# Recognition of a phage-related protein by a nanobody

The target is a phage-related protein from bacteria, and the binder is a nanobody, a single antibody domain with binding loops CDR1, CDR2 and CDR3.

Target sequence: MKRLPARFFRSANNVEPVKEWLKTLDREDCRIIGSDIKDVEFSFPIGLPLCRALSGYKDLWEIRSKITGGKIARVIFYISNGEMILLHGFIKKSQKTPKKEIDLAVKRQKEHQKYD

Starting nanobody: EVQLVESGGGLVQPGGSLRLSCAASGVTSSDSMMGWFRQAPGKGREFVATHKIVAGTGRTNYADSVKGRFTISRDNAGNSVYLQMNSLRAEDTAVYYCLFVQFKGDDGFDYSVYWGQGTQVTVSS

In silico complex, binder last:
């Protein structure tokens, strides 16, 4: 099984939103999330609790990281040309995940596809 | 440099058991992922199991094909990984490779990857 290398999505404004989001987190949380992404690089298509497909969205997946304080960080990605493109990261505050987080990832997916 | 020493492969009958071991030396970080991949003749390398310890938190993952039959574990220091393989089947025949990923830096994207040389497991009557 080939490894599925992760890449940060880079916007037209030369910003890497997931990379910048990771910089806002405590060191321990960032290491947990980054190492979970690395795990998925080796284990994909691994399922829950680490990774799942987003139902109703073409080729969107999410990595779920149990971070400090009992919180769940989510990183949404899609697969492009054998690479895992990291689109959006956020931390769940409630049981309901705002659709706006998924919509942002979809917007970035479409933007990335225009480059490629 | 990190070095990996694998052991425990061999010939076994269907339904039998084997225990694979992999010891890492030269380790400089307490944050690491260890695991096992396998490669059957004429096929690509396949994920089997991982055991990750990062920020004091452990997690294991298994391929669906081995879940319930194989158990991954690590020693107290976390530098040796084991794969207990029970209820072995002919389709488990493969070269089993140890994986070691050592995490450095602040974000989990500064890491080193090491592979073992492999140990043969043959399940045959």
């Amino acid at each position: 099984m080939k490894r599925l290398p992760a890449r940060f999505f880079r916007s037209a404004n030369n910003v890497e939103p997931v990379k910048e989001w990771l910089k806002t987190l405590d060191r321990e949380d960032c290491r947990i999330i980054g190492s979970d992404i690395k795990d998925v690089e080796f284990s994909f298509p691994i399922g829950l609790p680490l990774c799942r497909a987003l139902s109703g969205y073409k080729d969107l997946w999410e990595i779920r990281s149990k971070i400090t304080g009992g919180k769940i960080a989510r990183v949404i990605f899609y697969i492009s040309n054998g690479e895992m493109i990291l689109l959006h990261g956020f931390i769940k505050k409630s049981q309901k995940t705002p659709k706006k987080e998924i919509d942002l990832a979809v917007k970035r997916q479409k933007e990335h596809q225009k480059y490629d | 440099e990190v070095q990996l020493v694998e052991s425990g492969g061999g010939l076994v009958q269907p339904g039998g058991s084997l225990r694979l071991s992999c010891a890492a030396s030269g380790v400089t970080s307490s944050d690491s992922m260890m695991g096992w991949f396998r490669q059957a003749p004429g096929k690509g390398r396949e994920f089997v199991a991982t055991h990750k310890i990062v920020a004091g938190t452990g997690r294991t993952n298994y391929a669906d094909s081995v879940k319930g039959r194989f158990t991954i574990s690590r020693d107290n220091a976390g530098n040796s990984v084991y794969l207990q393989m029970n209820s072995l089947r002919a389709e488990d025949t493969a070269v089993y490779y140890c994986l070691f990923v050592q995490f450095k830096g602040d974000d989990g994207f500064d890491y080193s990857v090491y592979w073992g040389q492999g140990t043969q497991v043959t399940v045959s009557s």

Numbering is sequential along each chain and follows no antibody scheme. The site centres on a helical stretch of the target from E28 to S43, which presents basic R31 and K38, acidic D36 and D39, and aromatic F42. The nanobody meets it mainly through CDR2, CDR3 and the adjoining framework. All structures and binding changes described here are computed predictions, not experimental observations.

## The loops along the target helix

The first variant makes the change A55V in CDR2, where alanine rests against target E28 and I32. For A55V, the model expects binding to hold. Valine touches the same residues, so its extra bulk seems to find nothing new, while binder F103 loses a backbone hydrogen bond to target R31. The starting nanobody remains the working design, the best so far and the basis for the next change.

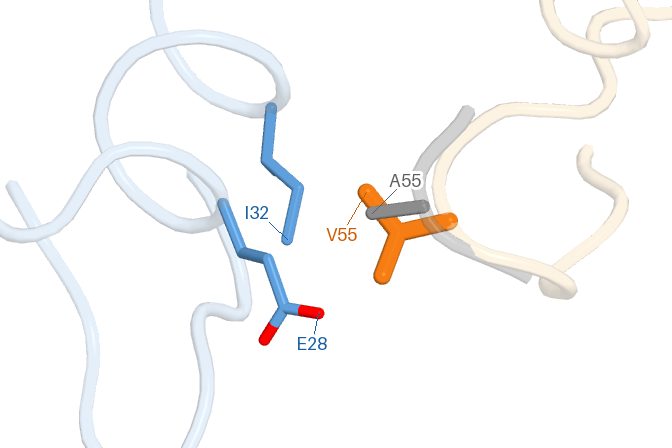
A55V beside target E28 and I32, with the old side chain in gray, the new one in orange and target residues in blue. Throughout, dashed lines are the polar contacts of just the one model drawn; the text follows the consensus of the predictions, so the two can differ.

G108Y places a large ring in CDR3, where glycine only grazes target R31, G34 and S35. If you make this change, predicted binding goes up. Tyrosine lies against R31, and backbone hydrogen bonds appear from binder D106 to target R31 and from binder F109 to target K38, although binder D31 loses its salt bridge to R31. Aromatic rings pair well with arginine, and this one may also steady the loop. G108Y enters the working design.

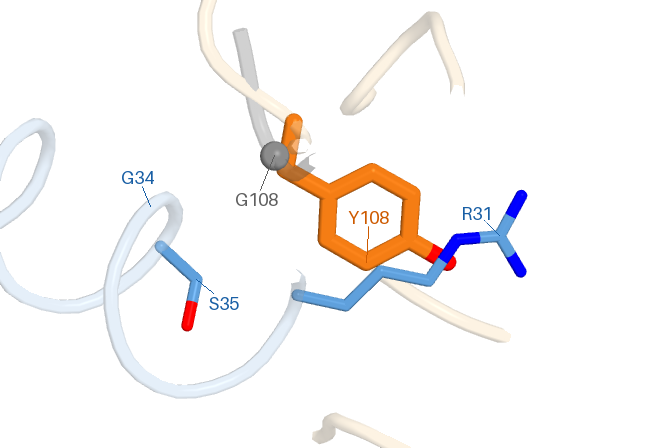
G108Y with target R31, G34 and S35.

Next door, F109L replaces a phenylalanine that contacts target A6, F8, I37, K38 and L86. Should this change be made, recognition is predicted to continue essentially unaltered. Leucine touches target F8, L22, G34 and K38 and keeps the backbone bond to K38, suggesting that this largely nonpolar patch does not require a ring. The working design keeps phenylalanine.

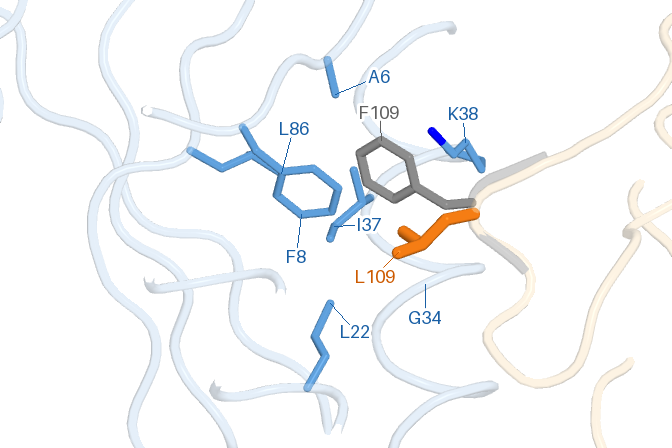
F109L among target A6, F8, L22, G34, I37, K38 and L86.

A55V is now made in the design carrying Y108, where the alanine touches only target E28. In modelled binding, this variant is about the same as the working design. Valine adds contact with target I32, apparently too little to matter, and is set aside.

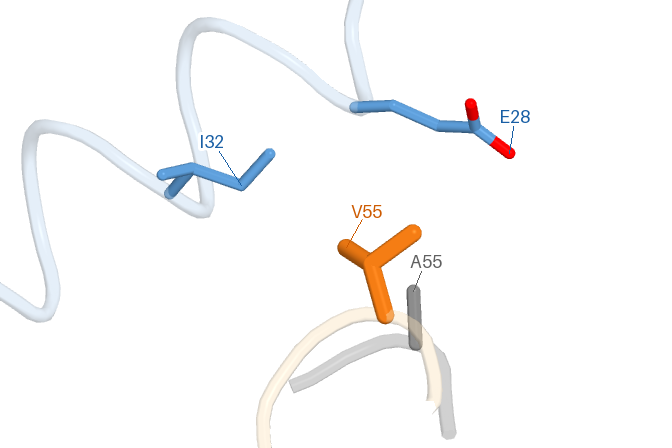
A55V near target E28 and I32.

Y108D exchanges the ring lying against target R31 for a short acidic side chain. For this variant, predicted affinity declines sharply. Aspartate forms a salt bridge with target K19 instead of engaging R31, and binder D106 loses its backbone bond to R31. Binder D31 regains its salt bridge, but charge pairing seems a poor substitute for the broad face of tyrosine, which stays.

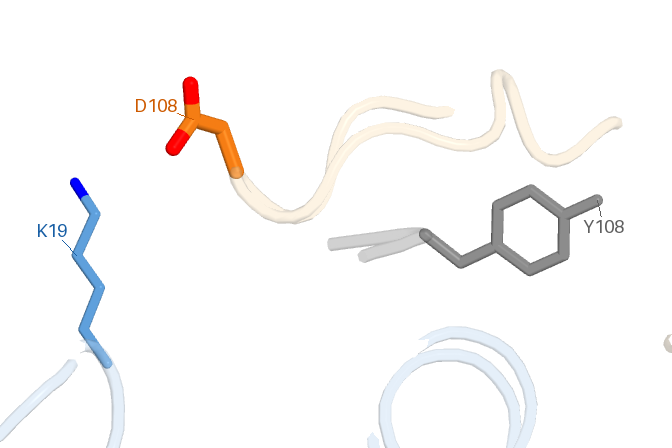
Y108D and target K19, with the old binder laid onto the new pose.

## CDR2 opposite target S35 and D36

K52P alters a CDR2 lysine that hydrogen-bonds to target S35, rests against it and forms a salt bridge with target D36. For K52P, the model expects binding to fall. Proline makes no lasting contact, and binder V54 and A55 let go of target I32 and E28. The missing charge is a likely cause, perhaps compounded by the constraint proline puts on the backbone. Lysine is retained.

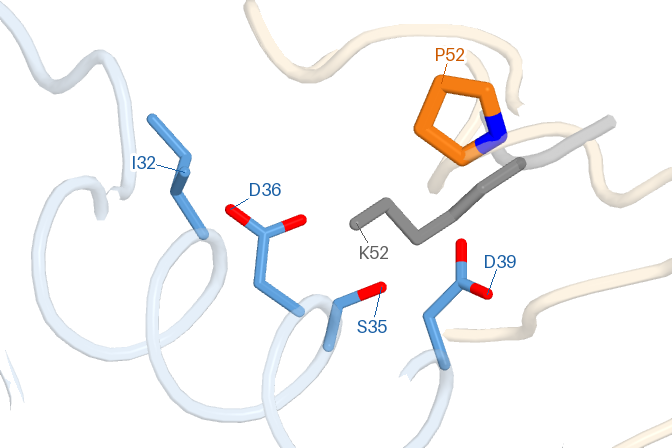
K52P with target I32, S35, D36 and D39.

K52H offers histidine in place of the same lysine and its bonds to target S35 and D36. If you make K52H, computed binding goes down steeply. Histidine touches and hydrogen-bonds to target S35 and D39, but the salt bridge is gone and CDR3 loses hydrogen bonds to target R31, K38 and E41. A shorter, mostly neutral side chain probably serves this acidic patch poorly, so lysine again stays.

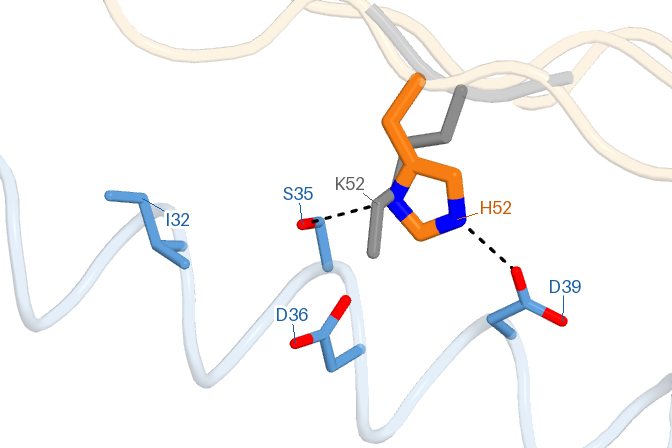
K52H with target I32, S35, D36 and D39.

## CDR3 from target R31 to F42

G105Q adds a side chain to a CDR3 glycine that just brushes target R31. Should it be made, recognition is expected to deteriorate greatly. Glutamine does lean on R31, but the backbone bonds from binder D106 to R31 and binder F109 to target K38 disappear. The loop may depend on a shape that glycine adopts more easily than other residues. The change is dropped.

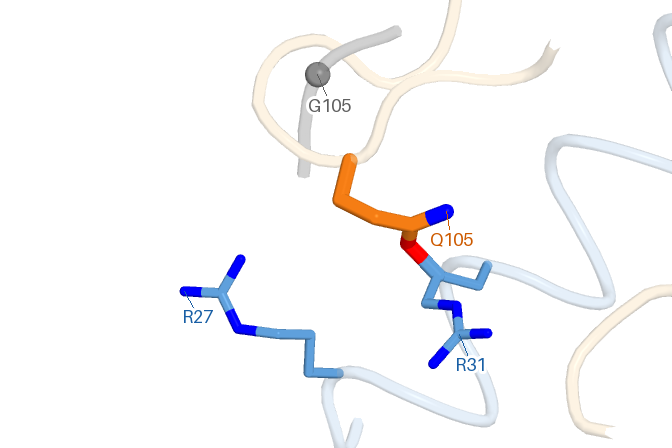
G105Q near target R27 and R31.

Y108L substitutes a branched hydrocarbon for the tyrosine on target R31. This variant is predicted to be a weaker binder than the working design. Leucine settles against target F8, G34 and I37, while binder F109 loses I37 and the backbone bonds of binder D106 and F109 vanish. Like aspartate, leucine abandons R31, which suggests that covering this arginine is the job of position 108. Tyrosine is kept.

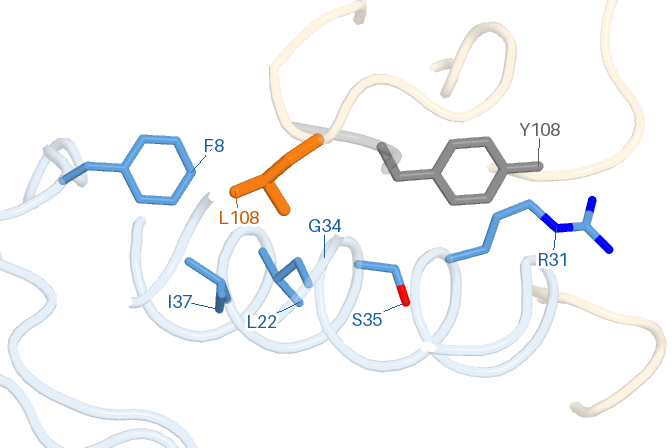
Y108L among target F8, L22, R31, G34, S35 and I37.

Y111S shrinks a CDR3 tyrosine that hydrogen-bonds to target R3 and E41 and lies against target K38, E41 and F42. For this variant, predicted affinity improves. Serine touches only K38 and hydrogen-bonds to it. Binder V101 also reaches K38, binder K52 meets target D39 and binder V54 meets target R31, although binder F109 draws back from the side chains of target I37 and K38. Removing the ring may let the rest of the binder seat better on the helix. Y111S joins the working design.

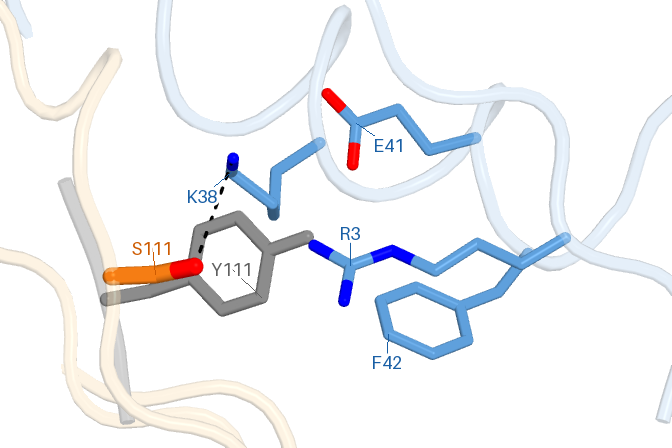
Y111S with target R3, K38, E41 and F42.

## The acidic and basic patches

K52Y replaces a lysine that now lies along target S35, D36 and D39, forming salt bridges with the aspartates. For K52Y, the model expects binding to fall. Tyrosine touches the same residues and hydrogen-bonds to D36, but cannot pair charges, and binder W115 loses target F42. Proline, histidine and tyrosine together point to a need for positive charge here. Lysine remains.

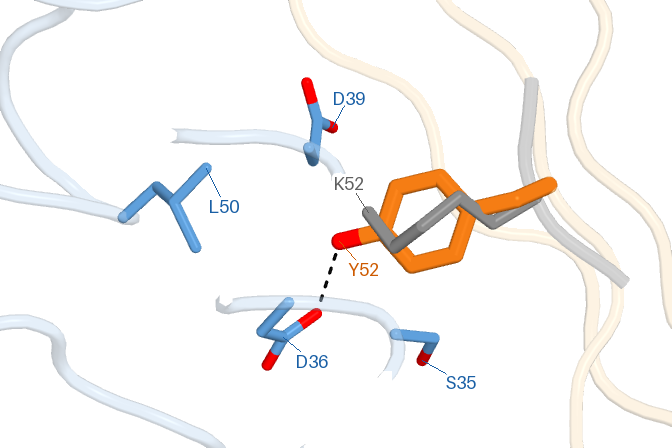
K52Y with target S35, D36, D39 and L50.

G105D introduces an acid where the CDR3 glycine has only glancing contact with target R31. If you make this change, modelled binding goes down. Despite the arginines nearby, aspartate finds no stable partner on the target. As with glutamine, the cost may lie in the loss of glycine's backbone freedom, though the contacts do not establish this. Glycine stays.

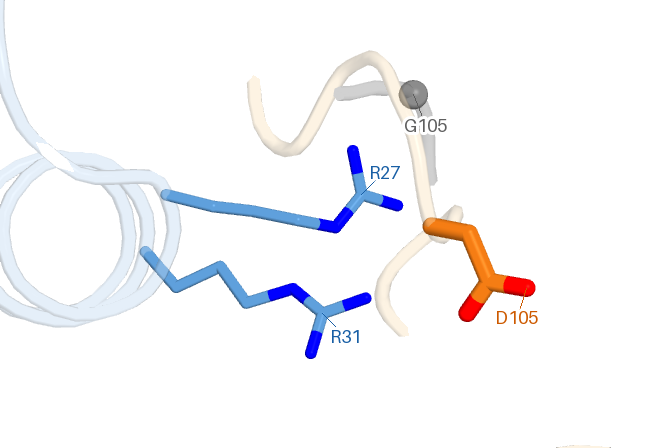
G105D near target R27 and R31, with the old binder laid onto the new pose.

## The nonpolar side chains of CDR3

F109I changes the phenylalanine that now touches target A6, F8 and L86 and bonds through its backbone to target K38. Should this change be made, recognition is predicted to improve. Isoleucine keeps F8 and the backbone bond, and trades A6 and L86 for target I37. Farther away, binder T50 and N61 close on target D39, and N61 gains a hydrogen bond to target S43. Binder D106 loses its backbone bond to target R31, which therefore appears dispensable.

The compact, branched side chain may allow a closer fit overall. Leucine was neutral here, but it was tried before Y111S, so the difference cannot be assigned to shape alone. F109I is carried forward.

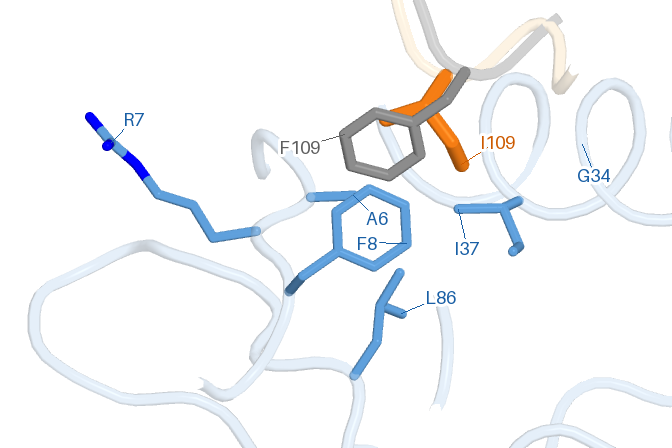
F109I among target A6, R7, F8, G34, I37 and L86.

F103D puts an acid in place of a CDR3 ring that rests on target S35 and K38. This variant is predicted to be a far weaker binder than the working design. Aspartate forms a salt bridge with K38, yet binder M33 and V101 lose that lysine, and binder Y108 shifts from target R31 to K19. Lysine has a long hydrocarbon stem, and covering it seems to be worth more here than pairing with its charge. The change is not kept.

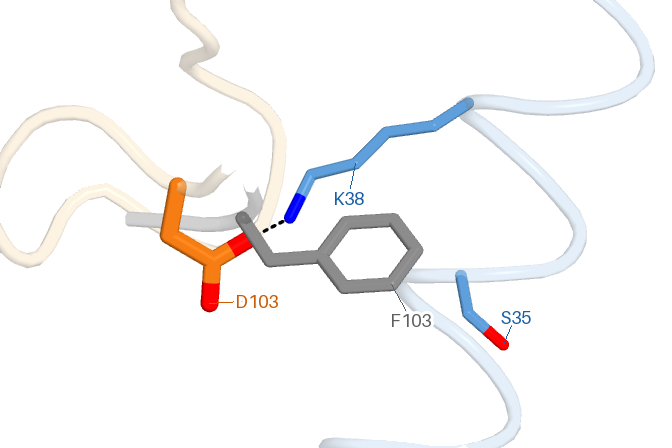
F103D with target S35 and K38.

F103L replaces the same ring, on target S35 and K38, with a smaller nonpolar group. For this variant, computed affinity declines. Leucine holds K38 but no longer reaches S35, and binder N61 loses its close fit against target D39. The milder penalty compared with aspartate suggests that both nonpolar character and breadth matter. Phenylalanine stays.

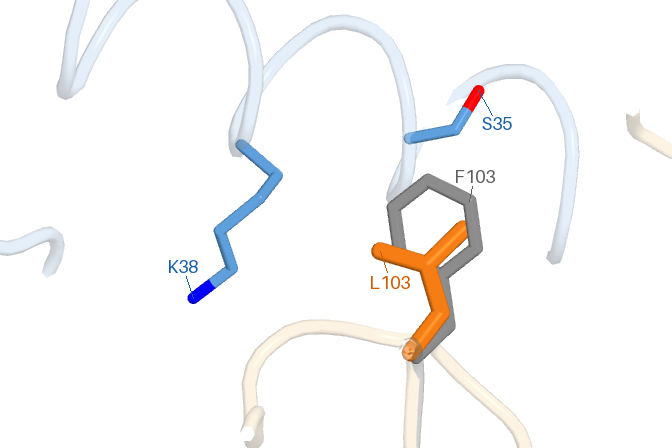
F103L with target S35 and K38.

V113I slightly enlarges a CDR3 valine, one of the binder side chains surrounding target F42. For V113I, the model expects binding to hold. Isoleucine keeps F42 and also reaches target R3, a loop contact that seems to add little. The working design retains valine.

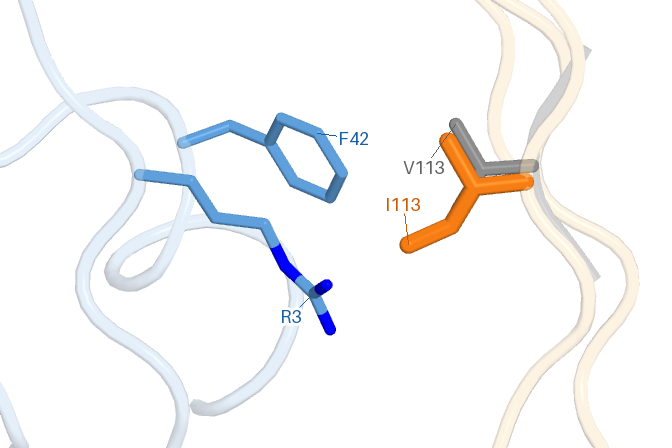
V113I beside target R3 and F42.

## The flanks of CDR2

T50Y alters a CDR2 threonine that touches target D39 and hydrogen-bonds to it. If you make T50Y, predicted binding goes down. Tyrosine preserves these interactions, but its neighbours rearrange. Binder K52 gains hydrogen bonds to target S35 while fitting less closely against D36, binder R59 gains a salt bridge to D39, and binder V54 leaves target R31 and I32. The larger ring probably displaces CDR2 at a cost the new polar bonds do not repay. Threonine is kept.

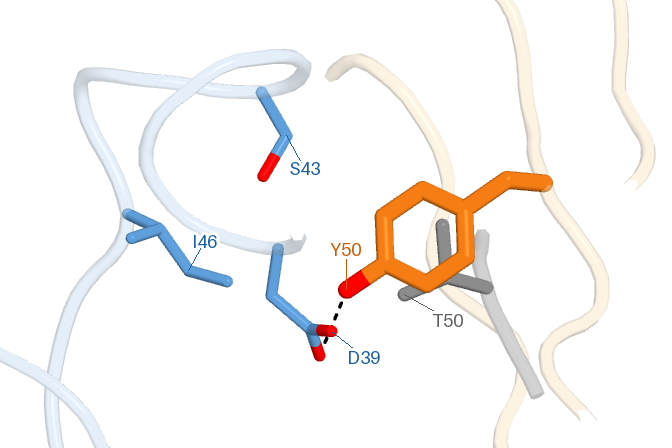
T50Y with target D39, S43 and I46.

R59T shortens a CDR2 arginine that forms a salt bridge with target D36. Should it be made, recognition is expected to deteriorate. Threonine has no persistent contact with the target, binder T50 and N61 loosen against target D39, and binder A55 leaves target E28. The long, charged arginine likely helps tether this whole segment, and it is retained.

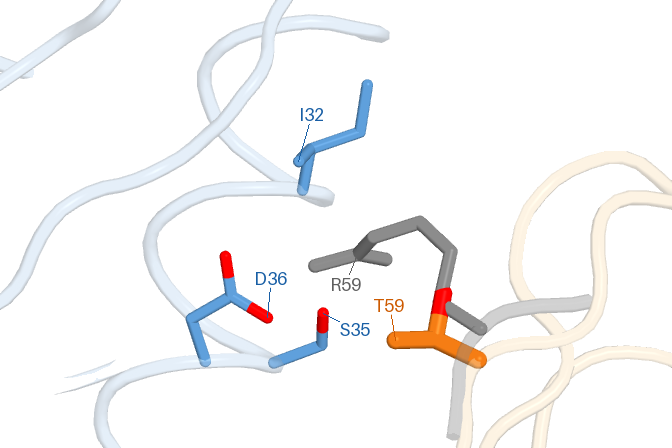
R59T near target I32, S35 and D36.

## The assembled interface

The best design overall combines G108Y, Y111S and F109I, all in CDR3. It is predicted to bind far better than the starting nanobody, and its interface is modelled with confidence.

Final nanobody: EVQLVESGGGLVQPGGSLRLSCAASGVTSSDSMMGWFRQAPGKGREFVATHKIVAGTGRTNYADSVKGRFTISRDNAGNSVYLQMNSLRAEDTAVYYCLFVQFKGDDYIDSSVYWGQGTQVTVSS

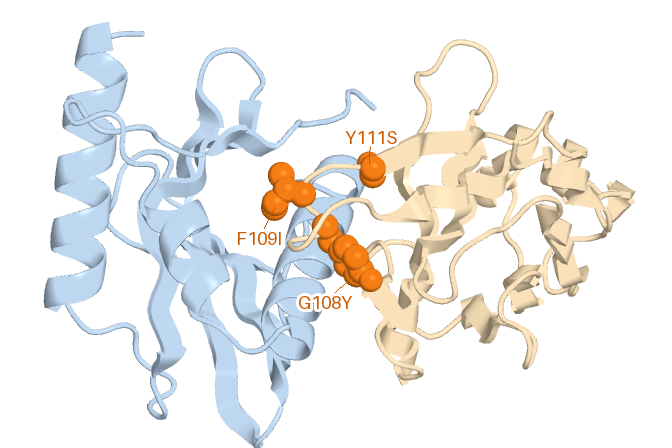
The final complex, with the target in pale blue, the binder in pale orange and the changed side chains Y108, I109 and S111 as orange spheres.

The predictions favor long, positively charged side chains at binder positions 52 and 59, facing target D36 and D39, with a small hydrogen-bonding residue at 50. In CDR3 they favor an aromatic ring at 103 across target S35 and K38, tyrosine at 108 against target R31, isoleucine at 109 against target F8 and I37, and a small polar residue at 111 bonding to K38. Binder M33, F37, L99, V101, V113 and W115 form a nonpolar collar around target F42, though only 113 was varied. That position and 55 tolerate a slightly larger nonpolar group without predicted gain.

The predictions disfavor removing the positive charges of CDR2, crowding position 50, replacing glycine 105 and giving up the rings at 103 and 108. They also disfavor adding an acid simply because a basic target residue is near: aspartate at 103, 105 or 108 lowers predicted binding, even where it forms a new salt bridge.